Sequence variants of a nanobody designed against a Flavobacterium SMI1/KNR4 family protein

The target was an SMI1/KNR4 family protein from Flavobacterium, possibly a single domain of it: MKKIEFRKIDFSYGSLSEEKIIYAYGLDYDSLNEKHKSLFQIAWQGWTVQEVQLIINESKNLTGKEIYDYVVPGTELTISVDKDYAYFFDWKTPQEEEDFKWTFNEFIDFMEAFKDFISKNRPTD

The starting binder was a 112-residue nanobody: EVQLVESGGGLVQAGGSLRLSCVASGISISKKAMAWYRQPPGNERDWVATIATNMTEYADSVKGRFTVSRDNAKNTLYLQMNSLEPEDTATYYCWDVMFKIWGQGTLVTVSS

Backbone model:
């Protein structure tokens, strides 16, 4: 019933500076279910429209048997994309299979929606 | 068939340098995330470094001394190891995060 929802997340818990709030862009954890466990790690303060668009472009430019890997910085989440699927891994544990996969079009739709969320919620400089 | 083959290990004195190679076949590594791990004798494998198109990261214990790189034309991953210490003694493995495969490893022994 719940849809995956995006969230601007306060990452200030470890900050010693009272004057700075650290935000990350990721998912509403209450909207996730157990089959998407690796997505908990998508939250990252460095997400921009440009970074998400780069992933979309690299994915759409794949030919043949090429695989594009994106590692979410500071996390153990790796997204591997081929022409048919996007595969989600938690590389910290030497697992023998992906946590889950989406069809290529499902992945692109997700990334476009995430990009739109970032565009609306990240302050412009 | 995807294969990873490490080479370049050997015996070296503390303070010395080695360059390890990992030749991949069956996949192109140019857009992939690749990693180096090491397994000291009698211990678990430890992460050393990761390279992807968007990032390069190092374990704190090797930062500033080790450099990961790749040559896409040769489909080869490198680990340049400088200022080697006896604690760097281990079997070094390259790793493909998607296929979760290891090569056979290359032994590095650093003597004092």
């Amino acid at each position: 019933m719940k849809k995956i929802e995006f969230r601007k997340i306060d990452f200030s818990y470890g900050s010693l500076s009272e004057e700075k709030i650290i935000y990350a862009y990721g998912l509403d954890y209450d909207s996730l279910n157990e089959k998407h466990k690796s997505l908990f790690q998508i939250a990252w303060q460095g997400w921009t429209v440009q970074e998400v668009q780069l992933i979309i472009n690299e994915s759409k430019n794949l030919t043949g048997k090429e695989i594009y890997d994106y590692v979410v910085p500071g996390t153990e989440l790796t997204i591997s994309v081929d022409k048919d699927y996007a595969y989600f891994f938690d590389w910290k544990t030497p697992q023998e299979e992906e946590d889950f996969k989406w069809t290529f079009n499902e992945f692109i739709d997700f990334m476009e929606a995430f990009k739109d969320f970032i565009s609306k919620n990240r302050p412009t400089d | 068939e995807v294969q990873l083959v490490e080479s370049g290990g050997g015996l070296v004195q503390a303070g010395g340098s080695l360059r390890l190679s990992c030749v991949a076949s069956g996949i192109s590594i140019s857009k992939k995330a690749m990693a180096w791990y090491r397994q000291p004798p009698g211990n678990e494998r430890d992460w050393v470094a990761t390279i992807a198109t968007n990032m390069t990261e190092y374990a704190d214990s090797v930062k500033g001394r080790f450099t990961v790189s790749r040559d896409n034309a040769k489909n080869t991953l490198y680990l340049q190891m400088n200022s080697l210490e006896p604690e760097d003694t281990a079997t070094y493995y390259c790793w493909d995060v998607m296929f979760k495969i290891w090569g056979q490893g290359t032994l590095v022994t650093v003597s004092s």

The site comprised target strand residues Y68–V71, T78, S80–D82, Y87 and F89, helix residue E58, and loop residues I67, P73 and W91–E96. Numbering is sequential along each chain, not by an antibody scheme. All structures and effects on binding were computed from a model's assessment of the interface, not measured. Each variant was compared with the parent sequence, the best design up to that point.

The CDR3 pair F99→K and K100→G was predicted to be damaging. Binder F99 had rested against target I67, whereas K99 only grazed target E96, and position 100 stayed marginal to the interface. Neither mutation could be blamed separately.

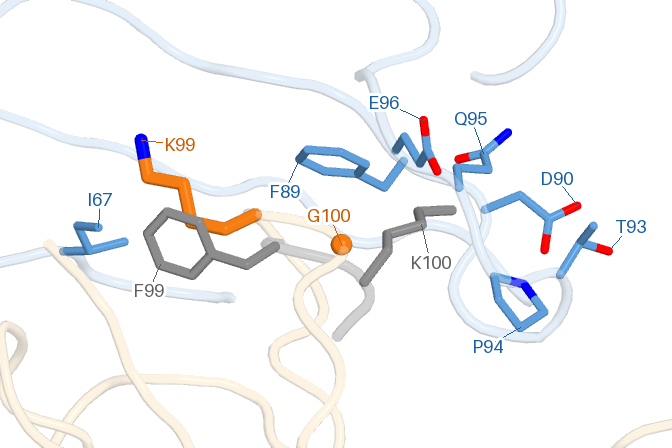
F99→K and K100→G near target I67 and P94–E96, with old side chains gray, new ones orange and target residues blue. Throughout, dashed lines are the polar contacts of just the one model drawn; a bond that most other predictions lack is treated as absent in the text.

F99→I alone was predicted to be tolerated, with no gain, and was not kept. The isoleucine made no lasting target contact, suggesting that the phenylalanine's contact with target I67 was dispensable.

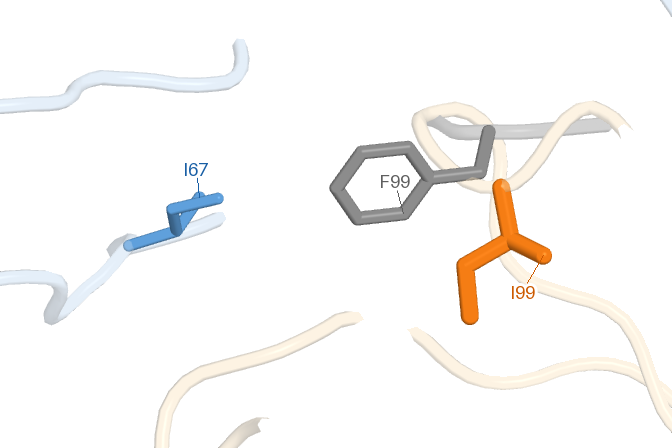
F99→I beside target I67.

In CDR2, N54→I scored far below the parent sequence in the prediction. The asparagine had lain against target Y70 and hydrogen-bonded to the backbone of target V71, a bond an isoleucine side chain cannot make. The variant could not be placed reliably on the target.

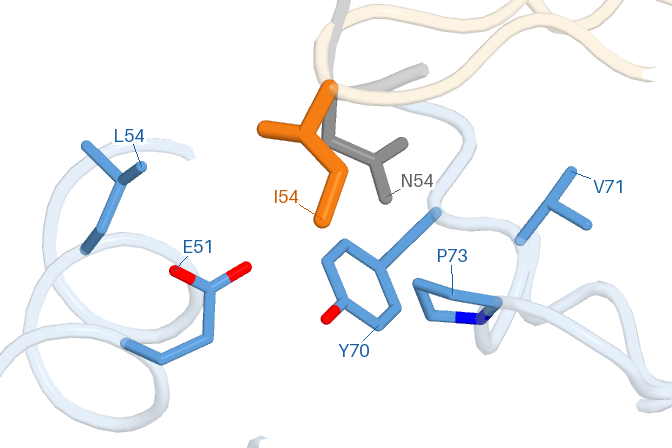
N54→I near target Y70, V71 and P73.

Combining N54→Y with F99→W was expected to give a much weaker binder. The model found no dependable arrangement for the complex. Bulky rings replaced both the amide that bonded to target V71 and the phenylalanine beside target I67, so the effects were not separable.

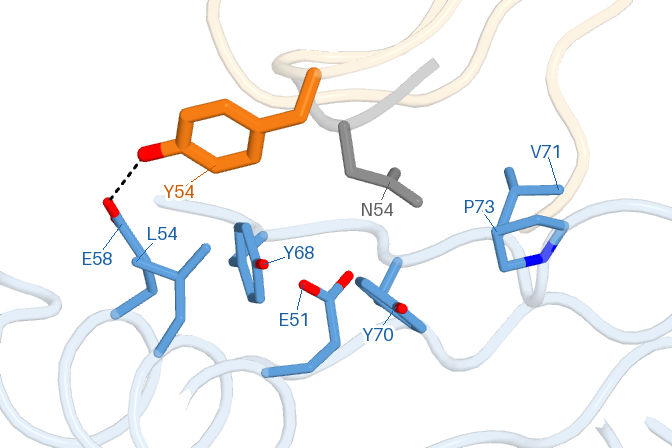
N54→Y near target Y68, Y70 and V71.

M55→R and E57→K in CDR2, with K100→M in CDR3, came out far behind in the prediction. Of the original residues, only M55 had made a firm contact, with target V71. A charge beside that hydrophobic residue may have been unfavorable, but the binding mode was too uncertain to tell.

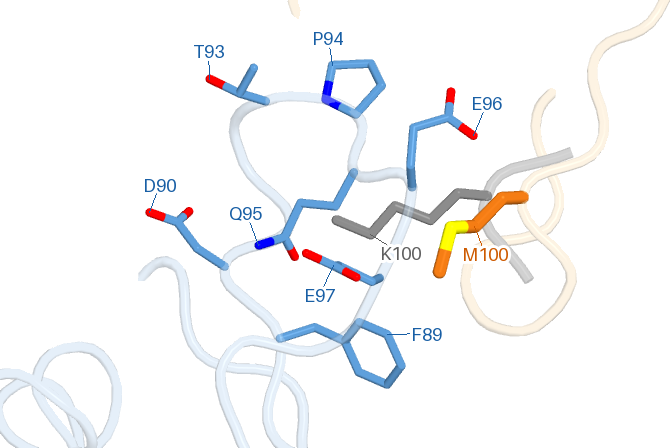
K100→M near target F89 and P94–E97.

The CDR3 mutation M98→R was predicted to be advantageous and entered the parent sequence. Methionine had lain across target I67, S80, Y87 and F89. Arginine kept the I67 and Y87 contacts, hydrogen-bonded to target S80 and formed a salt bridge with target D82. Its long stem and charged tip apparently suited a hydrophobic patch with a polar rim, although binder K31 lost a salt bridge to target E66 and binder V97 lost contact with target W91.

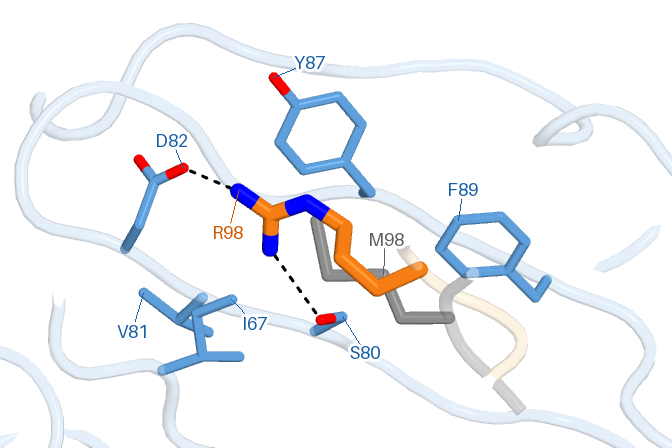
M98→R among target I67, S80, D82, Y87 and F89.

N54→M, E57→I and K100→H together were predicted to be severely damaging. Binder I57 reached target W91, and binder H100 gained hydrogen bonds to the backbone of target Q95–E97. Binder M54, however, touched target L54 instead of engaging target Y70 and V71, a loss that may have outweighed the additions.

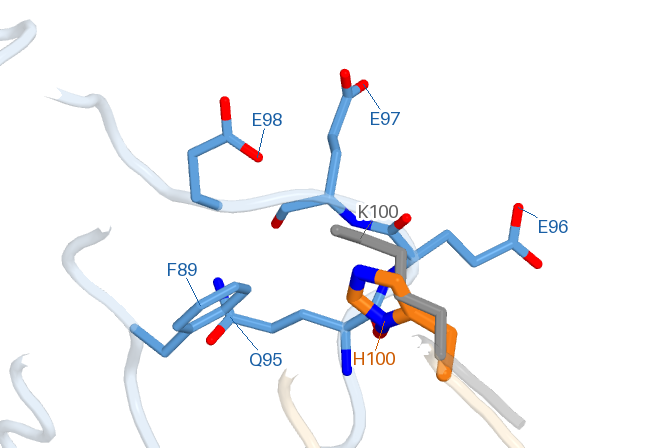
K100→H near target F89 and Q95–E97.

With N54→G alone, the nanobody was expected to be a weaker binder. Glycine gave up both the contact with target Y70 and the hydrogen bond to target V71. The penalty was milder than those seen with larger replacements, suggesting that the position needed the amide and also accommodated bulk poorly.

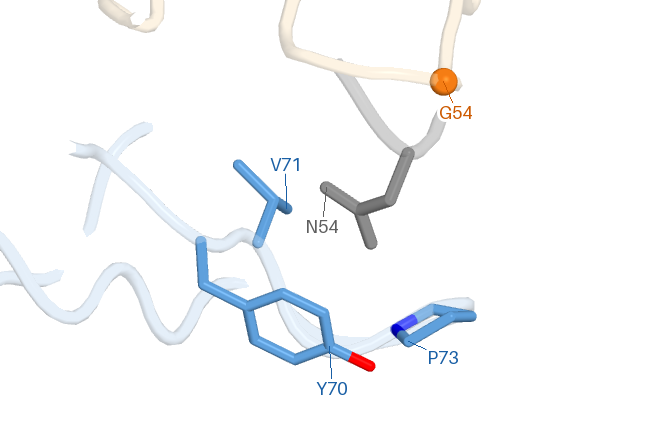
N54→G beside target Y70, V71 and P73.

M55→L, V97→R and F99→L came out level in the prediction and were not adopted. Binder L55 added target P73 to its V71 contact, and binder R97 kept the valine's contact with target F89 while bonding to the backbone of target W91. Possibly offsetting this, binder L99 left target I67, and framework Y37 lost its own bond to that backbone.

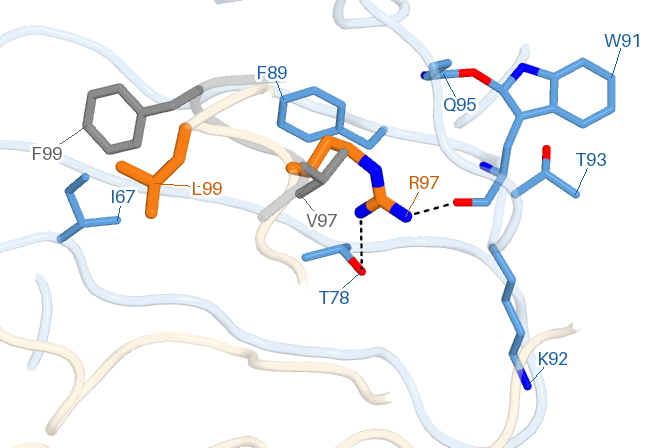
V97→R and F99→L near target I67, F89 and W91.

The variant carrying T53→P, V97→R and K100→N scored above the parent sequence in the prediction and replaced it. In CDR2, P53 settled against target Y68, which threonine had only brushed. Binder R97 contacted target T78 and F89 and bonded to the backbone of target W91, T93 and Q95, while binder N100 lost the lysine's packing with target E96 and E97. Backbone carbonyls are natural partners for arginine, but V97→R had also appeared in the preceding neutral variant, so no single mutation could be credited.

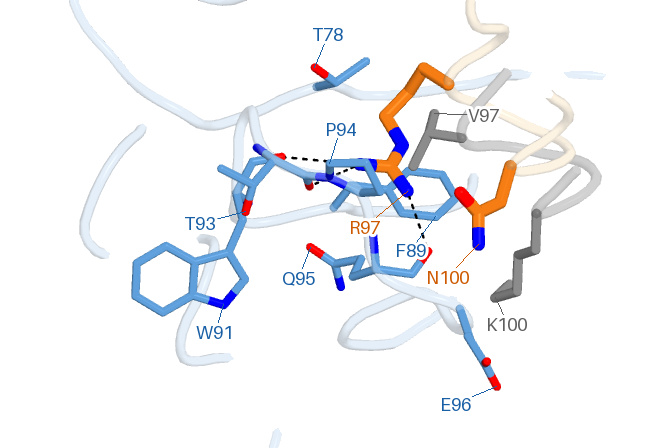
V97→R and K100→N near target T78, F89 and W91–E96.

A52→I with M55→W was expected to weaken binding greatly. Both CDR2 positions still touched target V71, and W55 also reached target P73, but binder N54 lost its hold on target Y70 and V71. The larger side chains may have crowded it out of position.

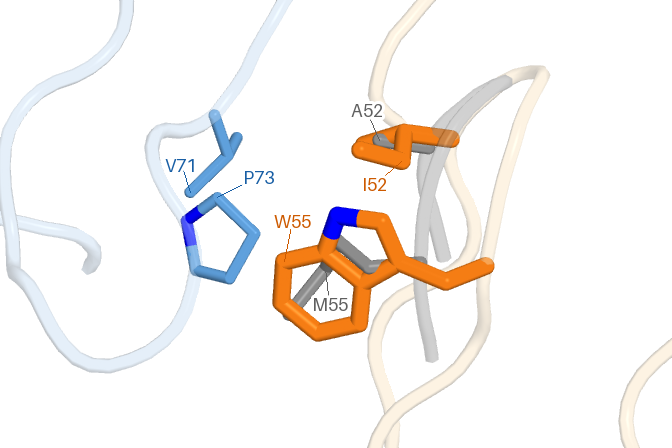
A52→I and M55→W beside target V71 and P73.

R98→L was predicted to be damaging. Leucine covered the same target residues, I67, S80, Y87 and F89, but lacked the hydrogen bond to S80 and the salt bridge with D82. This implied that the arginine's value lay in its charged tip.

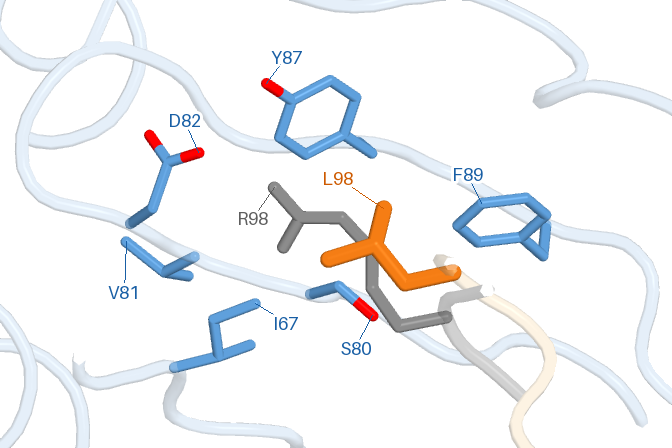
R98→L among target I67, S80, D82, Y87 and F89.

The pair K31→G and N54→G fell far behind in the prediction, leaving the binding mode unresolved. In CDR1, K31 had formed a salt bridge with target E58, leaned on target Y68 and paired backbone to backbone with target D69. Since N54→G had cost less by itself in an earlier parent sequence, the lysine probably contributed too.

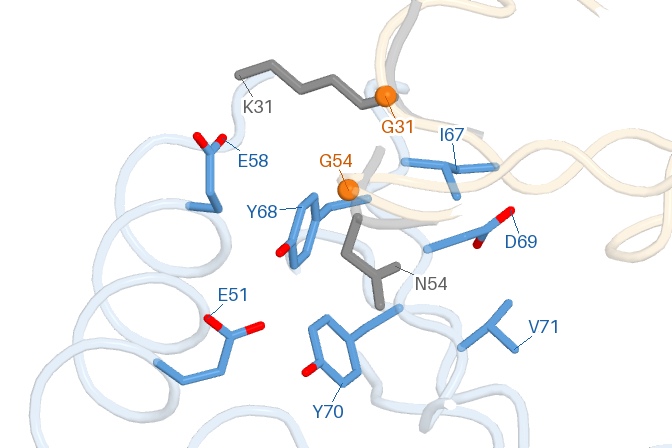
K31→G and N54→G, overlaid on the parent sequence's pose, near target E58 and Y68–V71.

For K32→W, P53→Y and N100→K, the expectation was a far weaker binder. No trustworthy complex emerged. Tryptophan could not replace the salt bridge from binder K32 to target D69, and tyrosine may have been too large beside target Y68, though neither explanation was tested alone.

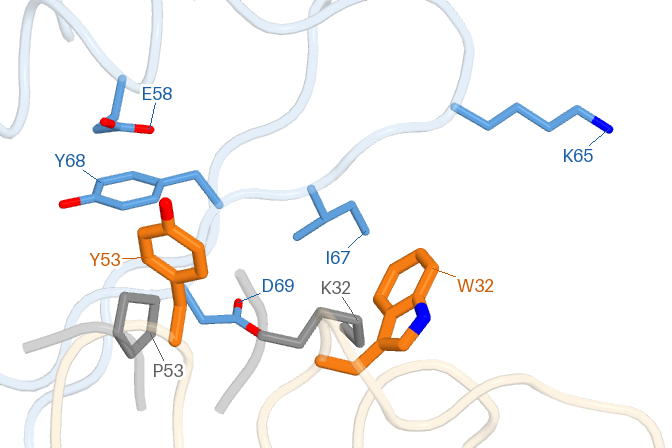
K32→W and P53→Y near target I67, Y68 and D69.

In CDR3, W95→Y, R98→L and N100→S together scored below the parent sequence in the prediction. Binder Y95 and S100 each bonded to the backbone of target Q95, but binder R97 lost its bonds to target T93 and Q95. L98 again lacked the polar links to target S80 and D82, which might by itself have explained the result.

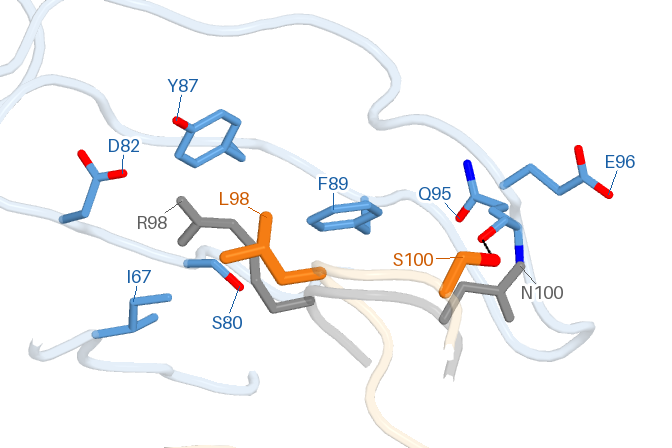
R98→L and N100→S near target S80, D82, Q95 and E96.

A33→L in CDR1 with R97→K in CDR3 came out ahead in the prediction, and both were retained. Binder L33 kept the alanine's contact and backbone hydrogen bond with target D69. Binder K97 preserved the contacts with target T78 and F89 and the backbone bonds to target W91 and T93, adding contact with target K92 but losing the bond to target Q95. These modest changes did not clearly explain the gain.

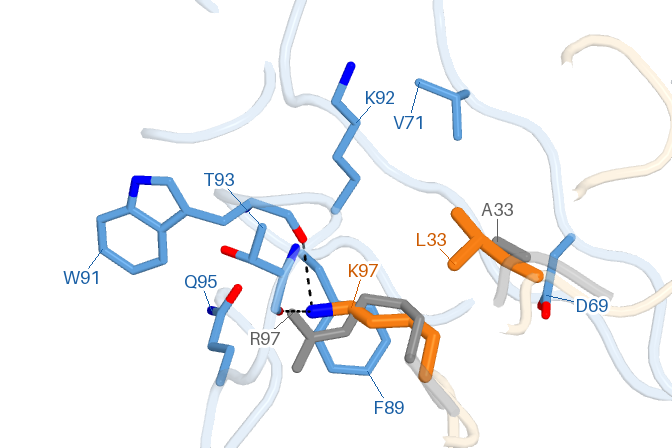
A33→L and R97→K near target D69, F89 and W91–T93.

This variant was the best overall, carrying A33→L, T53→P, V97→K, M98→R and K100→N. It had a confidently modelled interface and was predicted to be a far stronger binder than the starting nanobody.

Its sequence was: EVQLVESGGGLVQAGGSLRLSCVASGISISKKLMAWYRQPPGNERDWVATIAPNMTEYADSVKGRFTVSRDNAKNTLYLQMNSLEPEDTATYYCWDKRFNIWGQGTLVTVSS

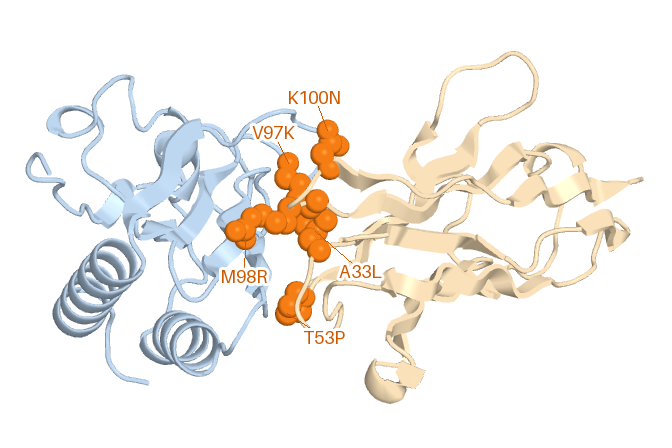
The final complex, with the target pale blue, the binder pale orange and side chains differing from the start as orange spheres.

Overall, the predictions favored a binder that engaged the target's Y68–V71 strand through backbone hydrogen bonds, notably from the small amide of N54, with lysines at 31 and 32 pairing with target E58 and D69. At binder position 98 they favored arginine, which spanned target I67 and Y87 to reach S80 and D82. Less certainly, because they arrived in combination, they favored a long basic side chain at 97 against the target's W91–T93 backbone, proline at 53 and leucine at 33. Binder position 99 did not appear to need an aromatic ring. The predictions argued against replacing N54, crowding its CDR2 neighbors, removing the CDR1 lysines or leaving position 98 purely hydrophobic.